Nanobody design against a Paenibacillus DUF1433 domain-containing protein

The site on this Paenibacillus DUF1433 domain-containing protein posed a mixed chemical problem. Aspartates were scattered across its strands and loops, among isoleucines, tyrosines and exposed backbone groups. A binder had to cover the nonpolar surface without leaving the neighboring acids buried and unpaired.

Target sequence: MPHAEKKEMVETATRLGQEYIKKHYNADFVVKDYQFIDPYIDSTVYLHGYIKGYEDIDISVAYNYKRKEINDVSGPDWFIDSRKP

Starting nanobody sequence: QWQLVESGGGLVQAGGSLRLSCTASGFPSRIFMTGWYRQTAGNEREWVAFIFRDGRLRYADSVEGRFTISRDNAKNTVYLQMNSLKPEDTAVYYCAALRGIPGTSEIEYYWGQGTPVTVSS

Predicted complex (target, then binder):
Amino acid sequence: MPHAEKKEMVETATRLGQEYIKKHYNADFVVKDYQFIDPYIDSTVYLHGYIKGYEDIDISVAYNYKRKEINDVSGPDWFIDSRKP
Amino acid sequence: QWQLVESGGGLVQAGGSLRLSCTASGFPSRIFMTGWYRQTAGNEREWVAFIFRDGRLRYADSVEGRFTISRDNAKNTVYLQMNSLKPEDTAVYYCAALRGIPGTSEIEYYWGQGTPVTVSS
Repeated sequence: MPHAEKKEMVETATRLGQEYIKKHYNADFVVKDYQFIDPYIDSTVYLHGYIKGYEDIDISVAYNYKRKEINDVSGPDWFIDSRKP
Repeated sequence: QWQLVESGGGLVQAGGSLRLSCTASGFPSRIFMTGWYRQTAGNEREWVAFIFRDGRLRYADSVEGRFTISRDNAKNTVYLQMNSLKPEDTAVYYCAALRGIPGTSEIEYYWGQGTPVTVSS
């Protein structure tokens, strides 16, 4: 995947991931880095970062860029268990 | 130190079954999928089956319908049930876990030692 195309996908994933975390966890997600999965295996980018005020934790958000949806949120139990509908 | 340990390989006749196990001895953060590759002499490792962190499953076309991947999180173990085995399934099977390297956009592969599977005709 070309570098420019990856950058645009990460920007879209970041916006959607931050909206998702705000909606379901009432928190401000800060993205630090990301990894794309081999597209022959899955159309997913994993965003990694932390929550403002909790810079020591590691939160991951999985975005499927073909379905344009958030698949998964992982992190410490206290954060994950705080999820709201 | 984080390691993957495979077991369950062996010799089986065509049409038979084997169940492979892969147990992780610890957990670095950012593992997003675990699964199986296999390798025959003179060839590159090829992926066989994966289970993602979110529970989705993927199978190579050559094994779909015959192999089943599953996970027991309480035991930190991933299984590969191999049914209707063919001589072409003969390979060394490697457990693999894929991890995002912190501070980069790169992926790191963790490999087990490999468990040989021989399917005789």

Binding was never measured; every structure and outcome here was computed. Residues are numbered sequentially along each chain, not by an antibody scheme.

In the starting model, binder R30 in CDR1 paired with target D33 and D58, while CDR2 lay against target I41, D42, D72 and S74. CDR3 used its backbone to hydrogen-bond to target D33 and Q35. Each variant carried one change to the template, meaning the best design up to that point.

1. R58M, in CDR2, ranked far lower than the starting design. The arginine had packed against target I41 and hydrogen-bonded to its backbone. Methionine offers a long nonpolar chain but cannot donate that bond, which may explain the loss. The variant could not be placed reliably on the target, so its contacts were unknown.

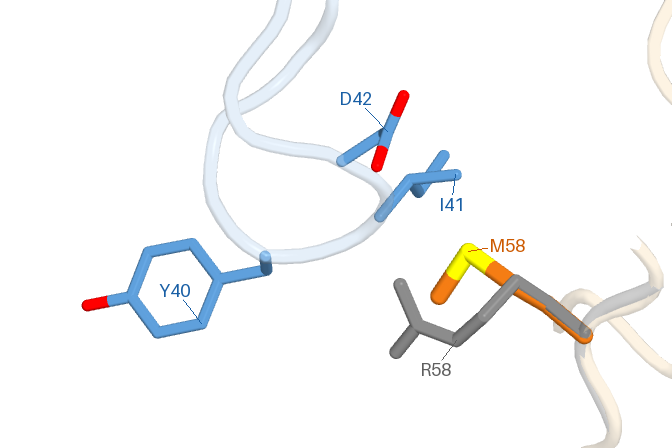
R58M laid onto the earlier design's pose, with the old side chain in gray, the new one in orange and target Y40, I41 and D42 in blue. Throughout, dashed lines are the polar contacts of just the one model drawn; the text counts only contacts that most of the models share.

2. With F52L, in CDR2, the modelled interface improved greatly. Leucine rested against target D42 as phenylalanine had, and the gains appeared next door: binder R53 now packed against target Y46 and hydrogen-bonded to the side chain and backbone of target S60. Binder S105 drew back from target Y34. The smaller residue plausibly let CDR2 settle closer to the strands. This variant became the template.

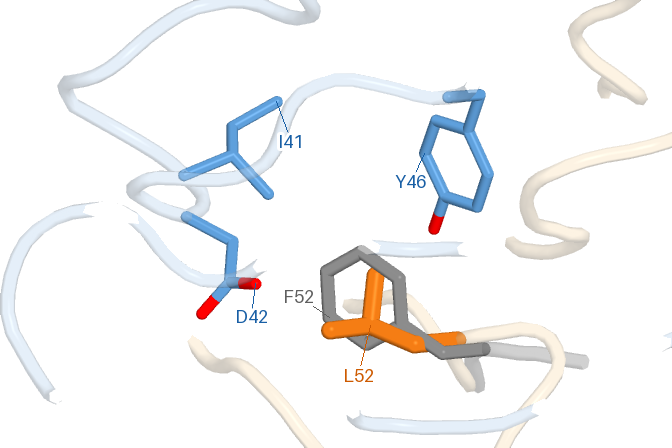
F52L beside target I41, D42 and Y46.

3. S105T, in CDR3, was strongly disfavored by the calculation. Serine had only grazed target Y34 and Q35, whereas threonine packed against target K6 and F36, and binder W47 reached target Y40. However, binder R30 lost its salt bridge to target D33, and binder F32 left target Q35 and H48. Accommodating the branched side chain seemed to cost more in CDR1 than it gained elsewhere.

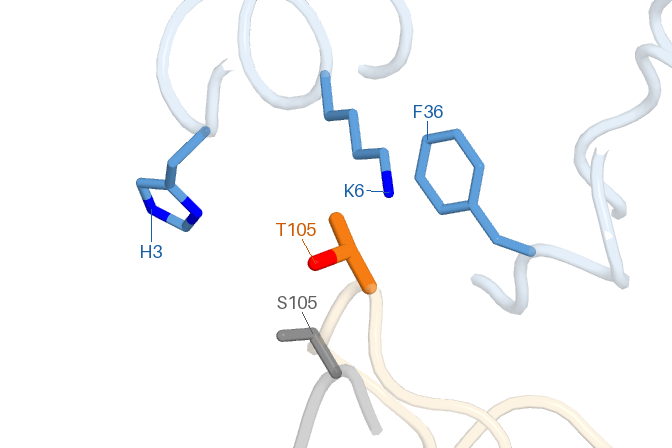
S105T near target H3, K6 and F36, with the old binder laid onto the new pose.

4. The CDR1 change R30L made the modelled interface deteriorate sharply. Arginine had bridged target D33 and D58 while lying against target H48; with leucine, no dependable binding arrangement emerged. A shorter, uncharged side chain would leave those carboxylates without their partner, a likely reason for the drop.

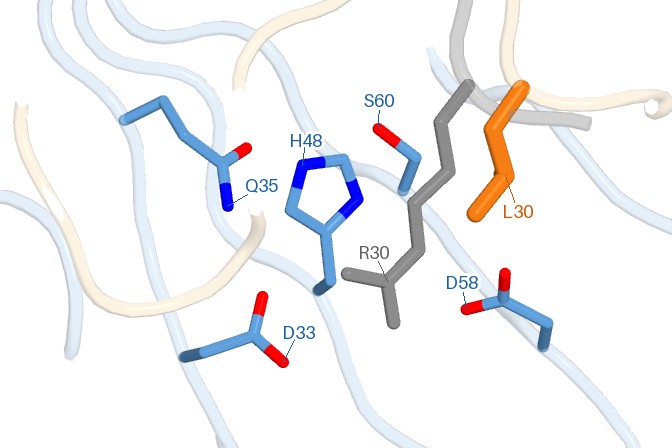
R30L laid onto the earlier design's pose, with target D33, H48 and D58.

5. R53F, in CDR2, ranked far below the template. Arginine had packed against target Y46 and S74, hydrogen-bonded to S60 and formed a salt bridge with D72. Phenylalanine instead lay against target Q35, I37 and Y46 in a shifted pose. New contacts appeared, including a hydrogen bond from binder Y37 to target D38, but binder R30 lost target D33 and binder F32 lost target Q35 and I37. Aromatic packing apparently could not replace the polar network.

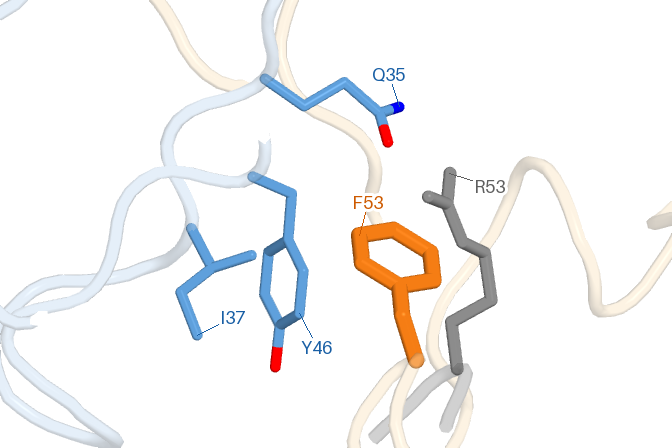
R53F with target Q35, I37 and Y46, the old binder laid onto the new pose.

6. The calculation heavily disfavored S105L in CDR3. Serine's light touch on target Y34 and Q35 gave way to a complex too uncertain to interpret. Taken with the threonine result, this suggested that the position had little tolerance for added bulk, even though serine itself contributed little direct contact.

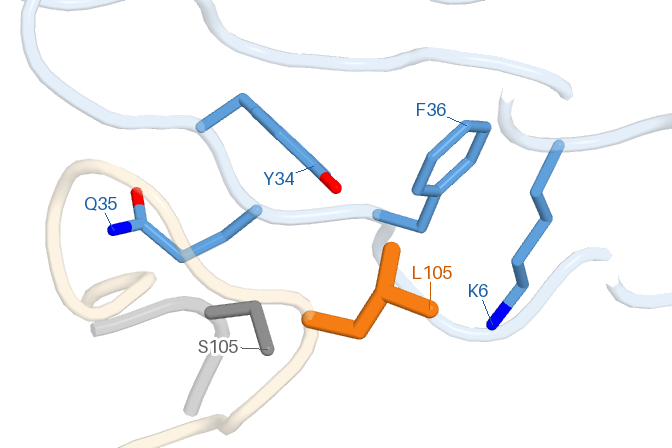
S105L laid onto the earlier design's pose, near target K6, Y34, Q35 and F36.

7. R30H, in CDR1, ranked much lower. Histidine kept no consistent contact with the target, giving up arginine's hold on target D33, D58 and H48. The binder shifted, and its F32 came away from target Q35, I37 and Y46, although its framework Y37 and W47 found target D38 and Y40. Histidine is shorter and mostly neutral, so it was probably a poor partner for the acids.

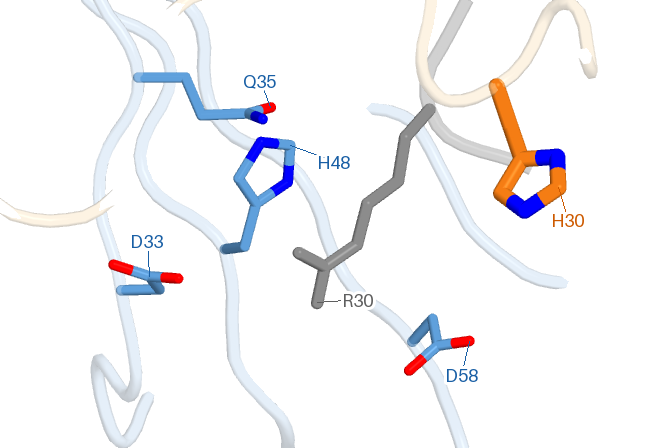
R30H with target D33, Q35, H48 and D58.

8. M33A, in CDR1, was favored by the calculation. Methionine had packed against target I41, while alanine only brushed target I37. Around it, binder Y37 gained a hydrogen bond to target Y40, binder W47 packed against the same tyrosine, and binder L98 met target I37, which binder F32 released. Removing bulk may have let this target loop sit closer to the framework. The variant, carrying F52L/M33A, became the template.

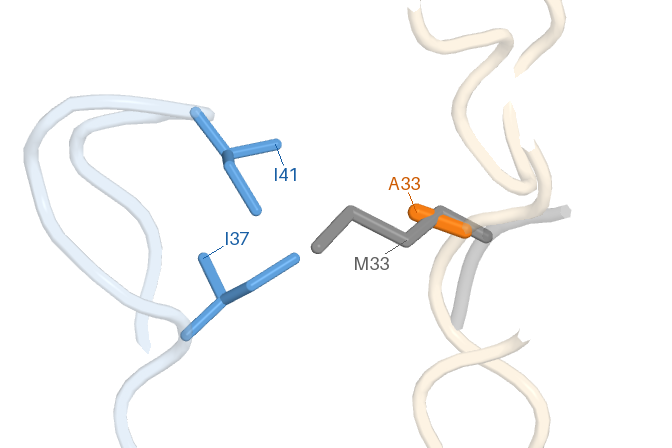
M33A beside target I37 and I41.

9. With R30K in CDR1, the modelled interface deteriorated severely. The template's arginine had still engaged target D33, D58 and H48, but the lysine variant had no trustworthy placement. Positive charge alone therefore seemed insufficient. Arginine's broad, flat guanidinium can span neighboring carboxylates and lie against a ring in a way that lysine's compact amine cannot easily copy.

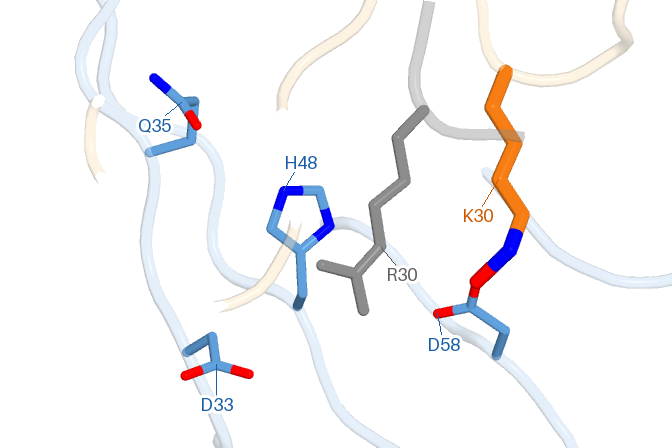
R30K with target D33, Q35, H48 and D58.

10. D54H, in CDR2, was strongly disfavored. Histidine packed against target N71 and D72 just as aspartate had, and binder L52 gained contact with target I41. The adjacent binder R53, however, lost its hydrogen bonds to target S60 and its packing against target S74. The damage appeared to be indirect, with aspartate better able to support the position of its neighbor.

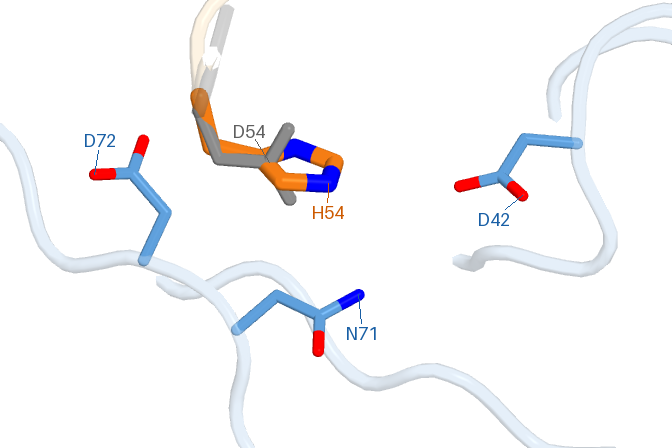
D54H near target D42, N71 and D72.

11. G103K, in CDR3, ranked about level with the template and was not carried forward. The backbone hydrogen bond to target D33 persisted, and the lysine side chain added no salt bridge. The position evidently had room for a long residue, but placing a positive charge near an acid brought no predicted benefit.

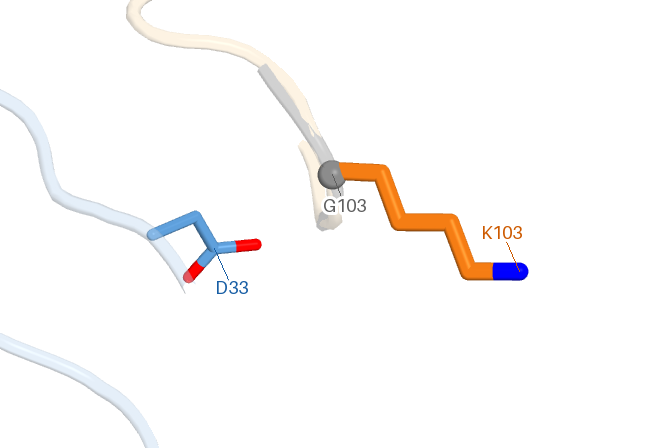
G103K beside target D33.

12. The CDR3 change I101T ranked far lower. Threonine preserved the backbone hydrogen bond to target Q35. The losses lay elsewhere: binder D54 no longer packed against target N71, and binder Y109 lost a hydrogen bond to target Y40. Isoleucine's larger nonpolar side chain may have helped shape CDR3, though the local contacts did not explain the result.

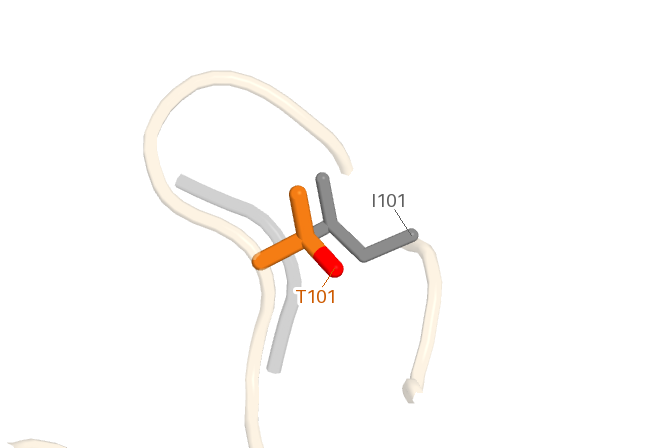
I101T, with no target residue close enough to be drawn.

13. R30Q, in CDR1, was disfavored by a wide margin. In place of arginine's salt bridges to target D33 and D58 and its packing against H48, the calculation gave no convincing docked arrangement. Glutamine can donate hydrogen bonds but has no charge. Alongside leucine, histidine and lysine, it suggested that this spot needed arginine's charge, reach and shape together.

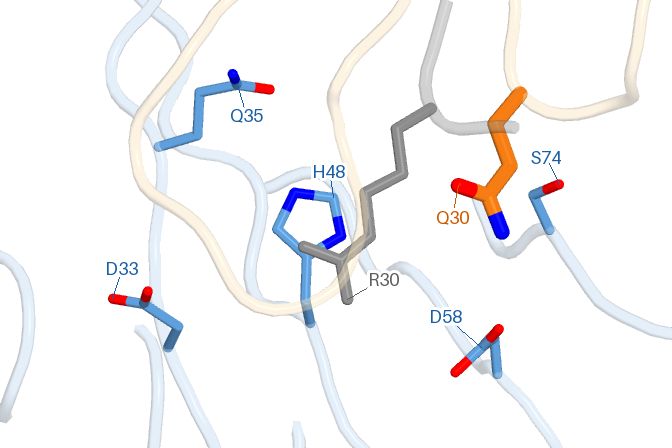
R30Q with target D33, Q35, H48, D58 and S74.

14. The modelled interface deteriorated greatly with R53Q in CDR2. Glutamine only skimmed target Y46 and S74, and it reproduced neither the hydrogen bonds to target S60 nor the salt bridge to target D72. Binder S105 regained target Y34, but binder D54 and Y109 lost target N71 and Y40, respectively. As with phenylalanine, a neutral replacement seemed unable to combine packing with ion pairing.

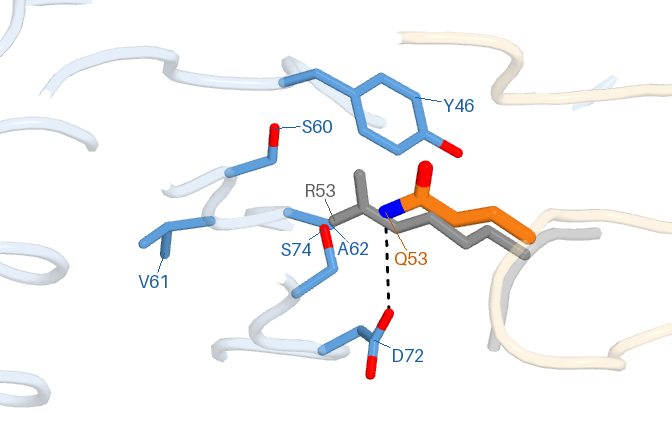
R53Q among target Y46, S60, D72 and S74.

15. D54K, in CDR2, ranked much lower than the template. Aspartate had sat against target N71 and D72, so reversing the charge might have looked complementary, yet the variant's position on the target was unresolved. Together with histidine, lysine suggested that a short acidic residue mattered more for organizing this arginine-rich loop than any attraction to target D72.

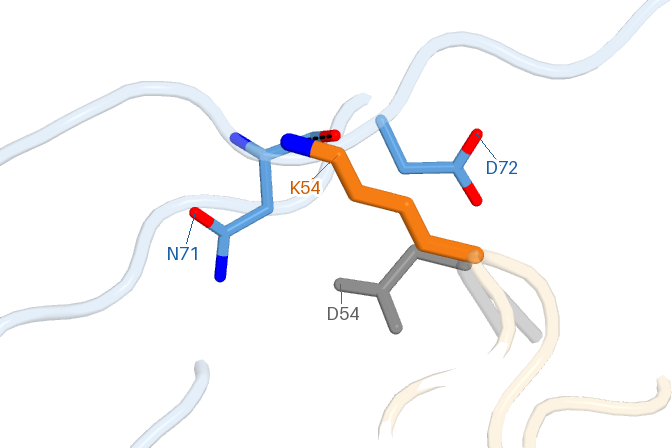
D54K beside target N71 and D72.

16. The calculation strongly disfavored F32P in CDR1. Phenylalanine had covered target Q35, Y46 and H48, whereas the proline variant yielded no reliable complex. Proline removes the aromatic surface and also restricts the backbone. Either effect could have unsettled CDR1, and this variant did not separate them.

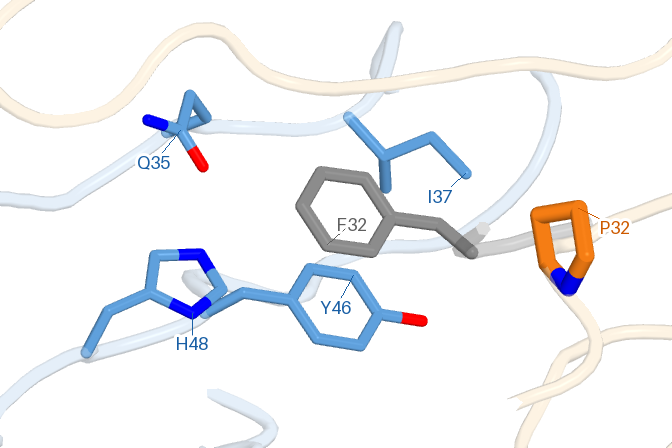
F32P laid onto the earlier design's pose, with target Q35, I37, Y46 and H48.

17. G100A, in CDR3, caused a large deterioration in the modelled interface. Glycine had made only marginal contact with target Q35, yet adding a methyl group left the binding mode uncertain. The loop may have needed glycine's backbone freedom or small size to present the adjacent binder I101 to the target strand.

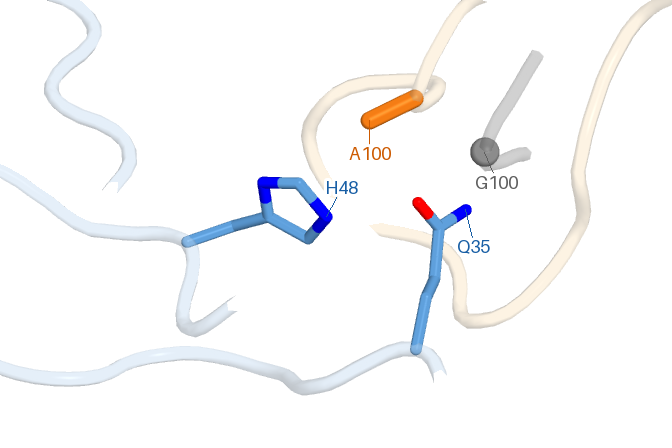
G100A near target Q35 and H48.

18. E106L, in CDR3, ranked far lower. Glutamate and leucine each made only glancing contact with target Q35, and no gains or losses appeared elsewhere. The contacts did not account for the result; an effect on the loop's conformation or solvation remained possible.

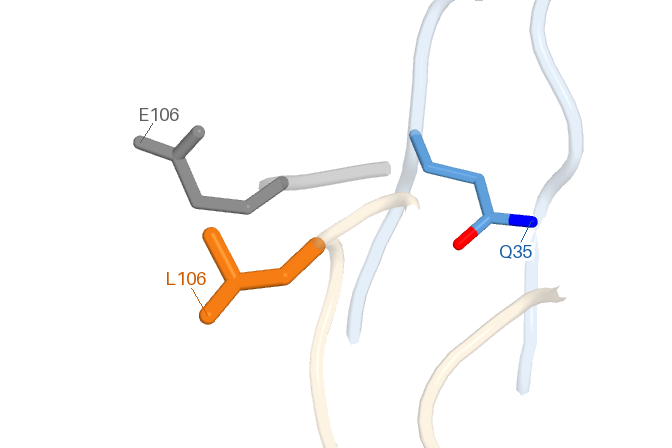
E106L beside target Q35.

The best design overall was M33A/F52L, from variant 8. It ranked far higher than the starting nanobody, and its interface was predicted with confidence.

Final sequence: QWQLVESGGGLVQAGGSLRLSCTASGFPSRIFATGWYRQTAGNEREWVAFILRDGRLRYADSVEGRFTISRDNAKNTVYLQMNSLKPEDTAVYYCAALRGIPGTSEIEYYWGQGTPVTVSS

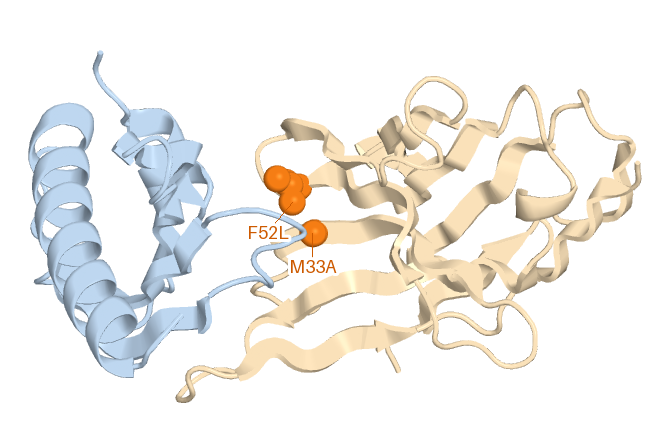
The whole final complex, with the target in pale blue, the binder in pale orange and the M33A/F52L side chains as orange spheres.

The predictions favored a binder that met this acidic site with well-placed arginines: R30 against target D33, D58 and H48; R53 against target Y46, S60, D72 and S74; and R58 at the backbone of target I41. Binder R56 also paired with target D42, although it lay near the like charge of target R67 and was never varied. Nonpolar coverage came from an aromatic binder F32 over target Q35, Y46 and H48, supported by binder W47, F50, L98 and I107 around target I37, Y40 and I41. Binder Y37 and Y109 hydrogen-bonded to that same target loop, while the backbone of binder residues 101, 103 and 104 held target D33 and Q35.

Around these contacts, the calculation preferred reduced bulk at binder positions 33 and 52, as alanine and leucine, and the retention of binder D54, G100, I101, S105 and E106. Binder position 103 accepted lysine without benefit. The predictions argued against replacing the tested arginines, even with lysine at position 30, against proline at 32 or added bulk at 100 and 105, and against assuming that a residue with little target contact was free to change.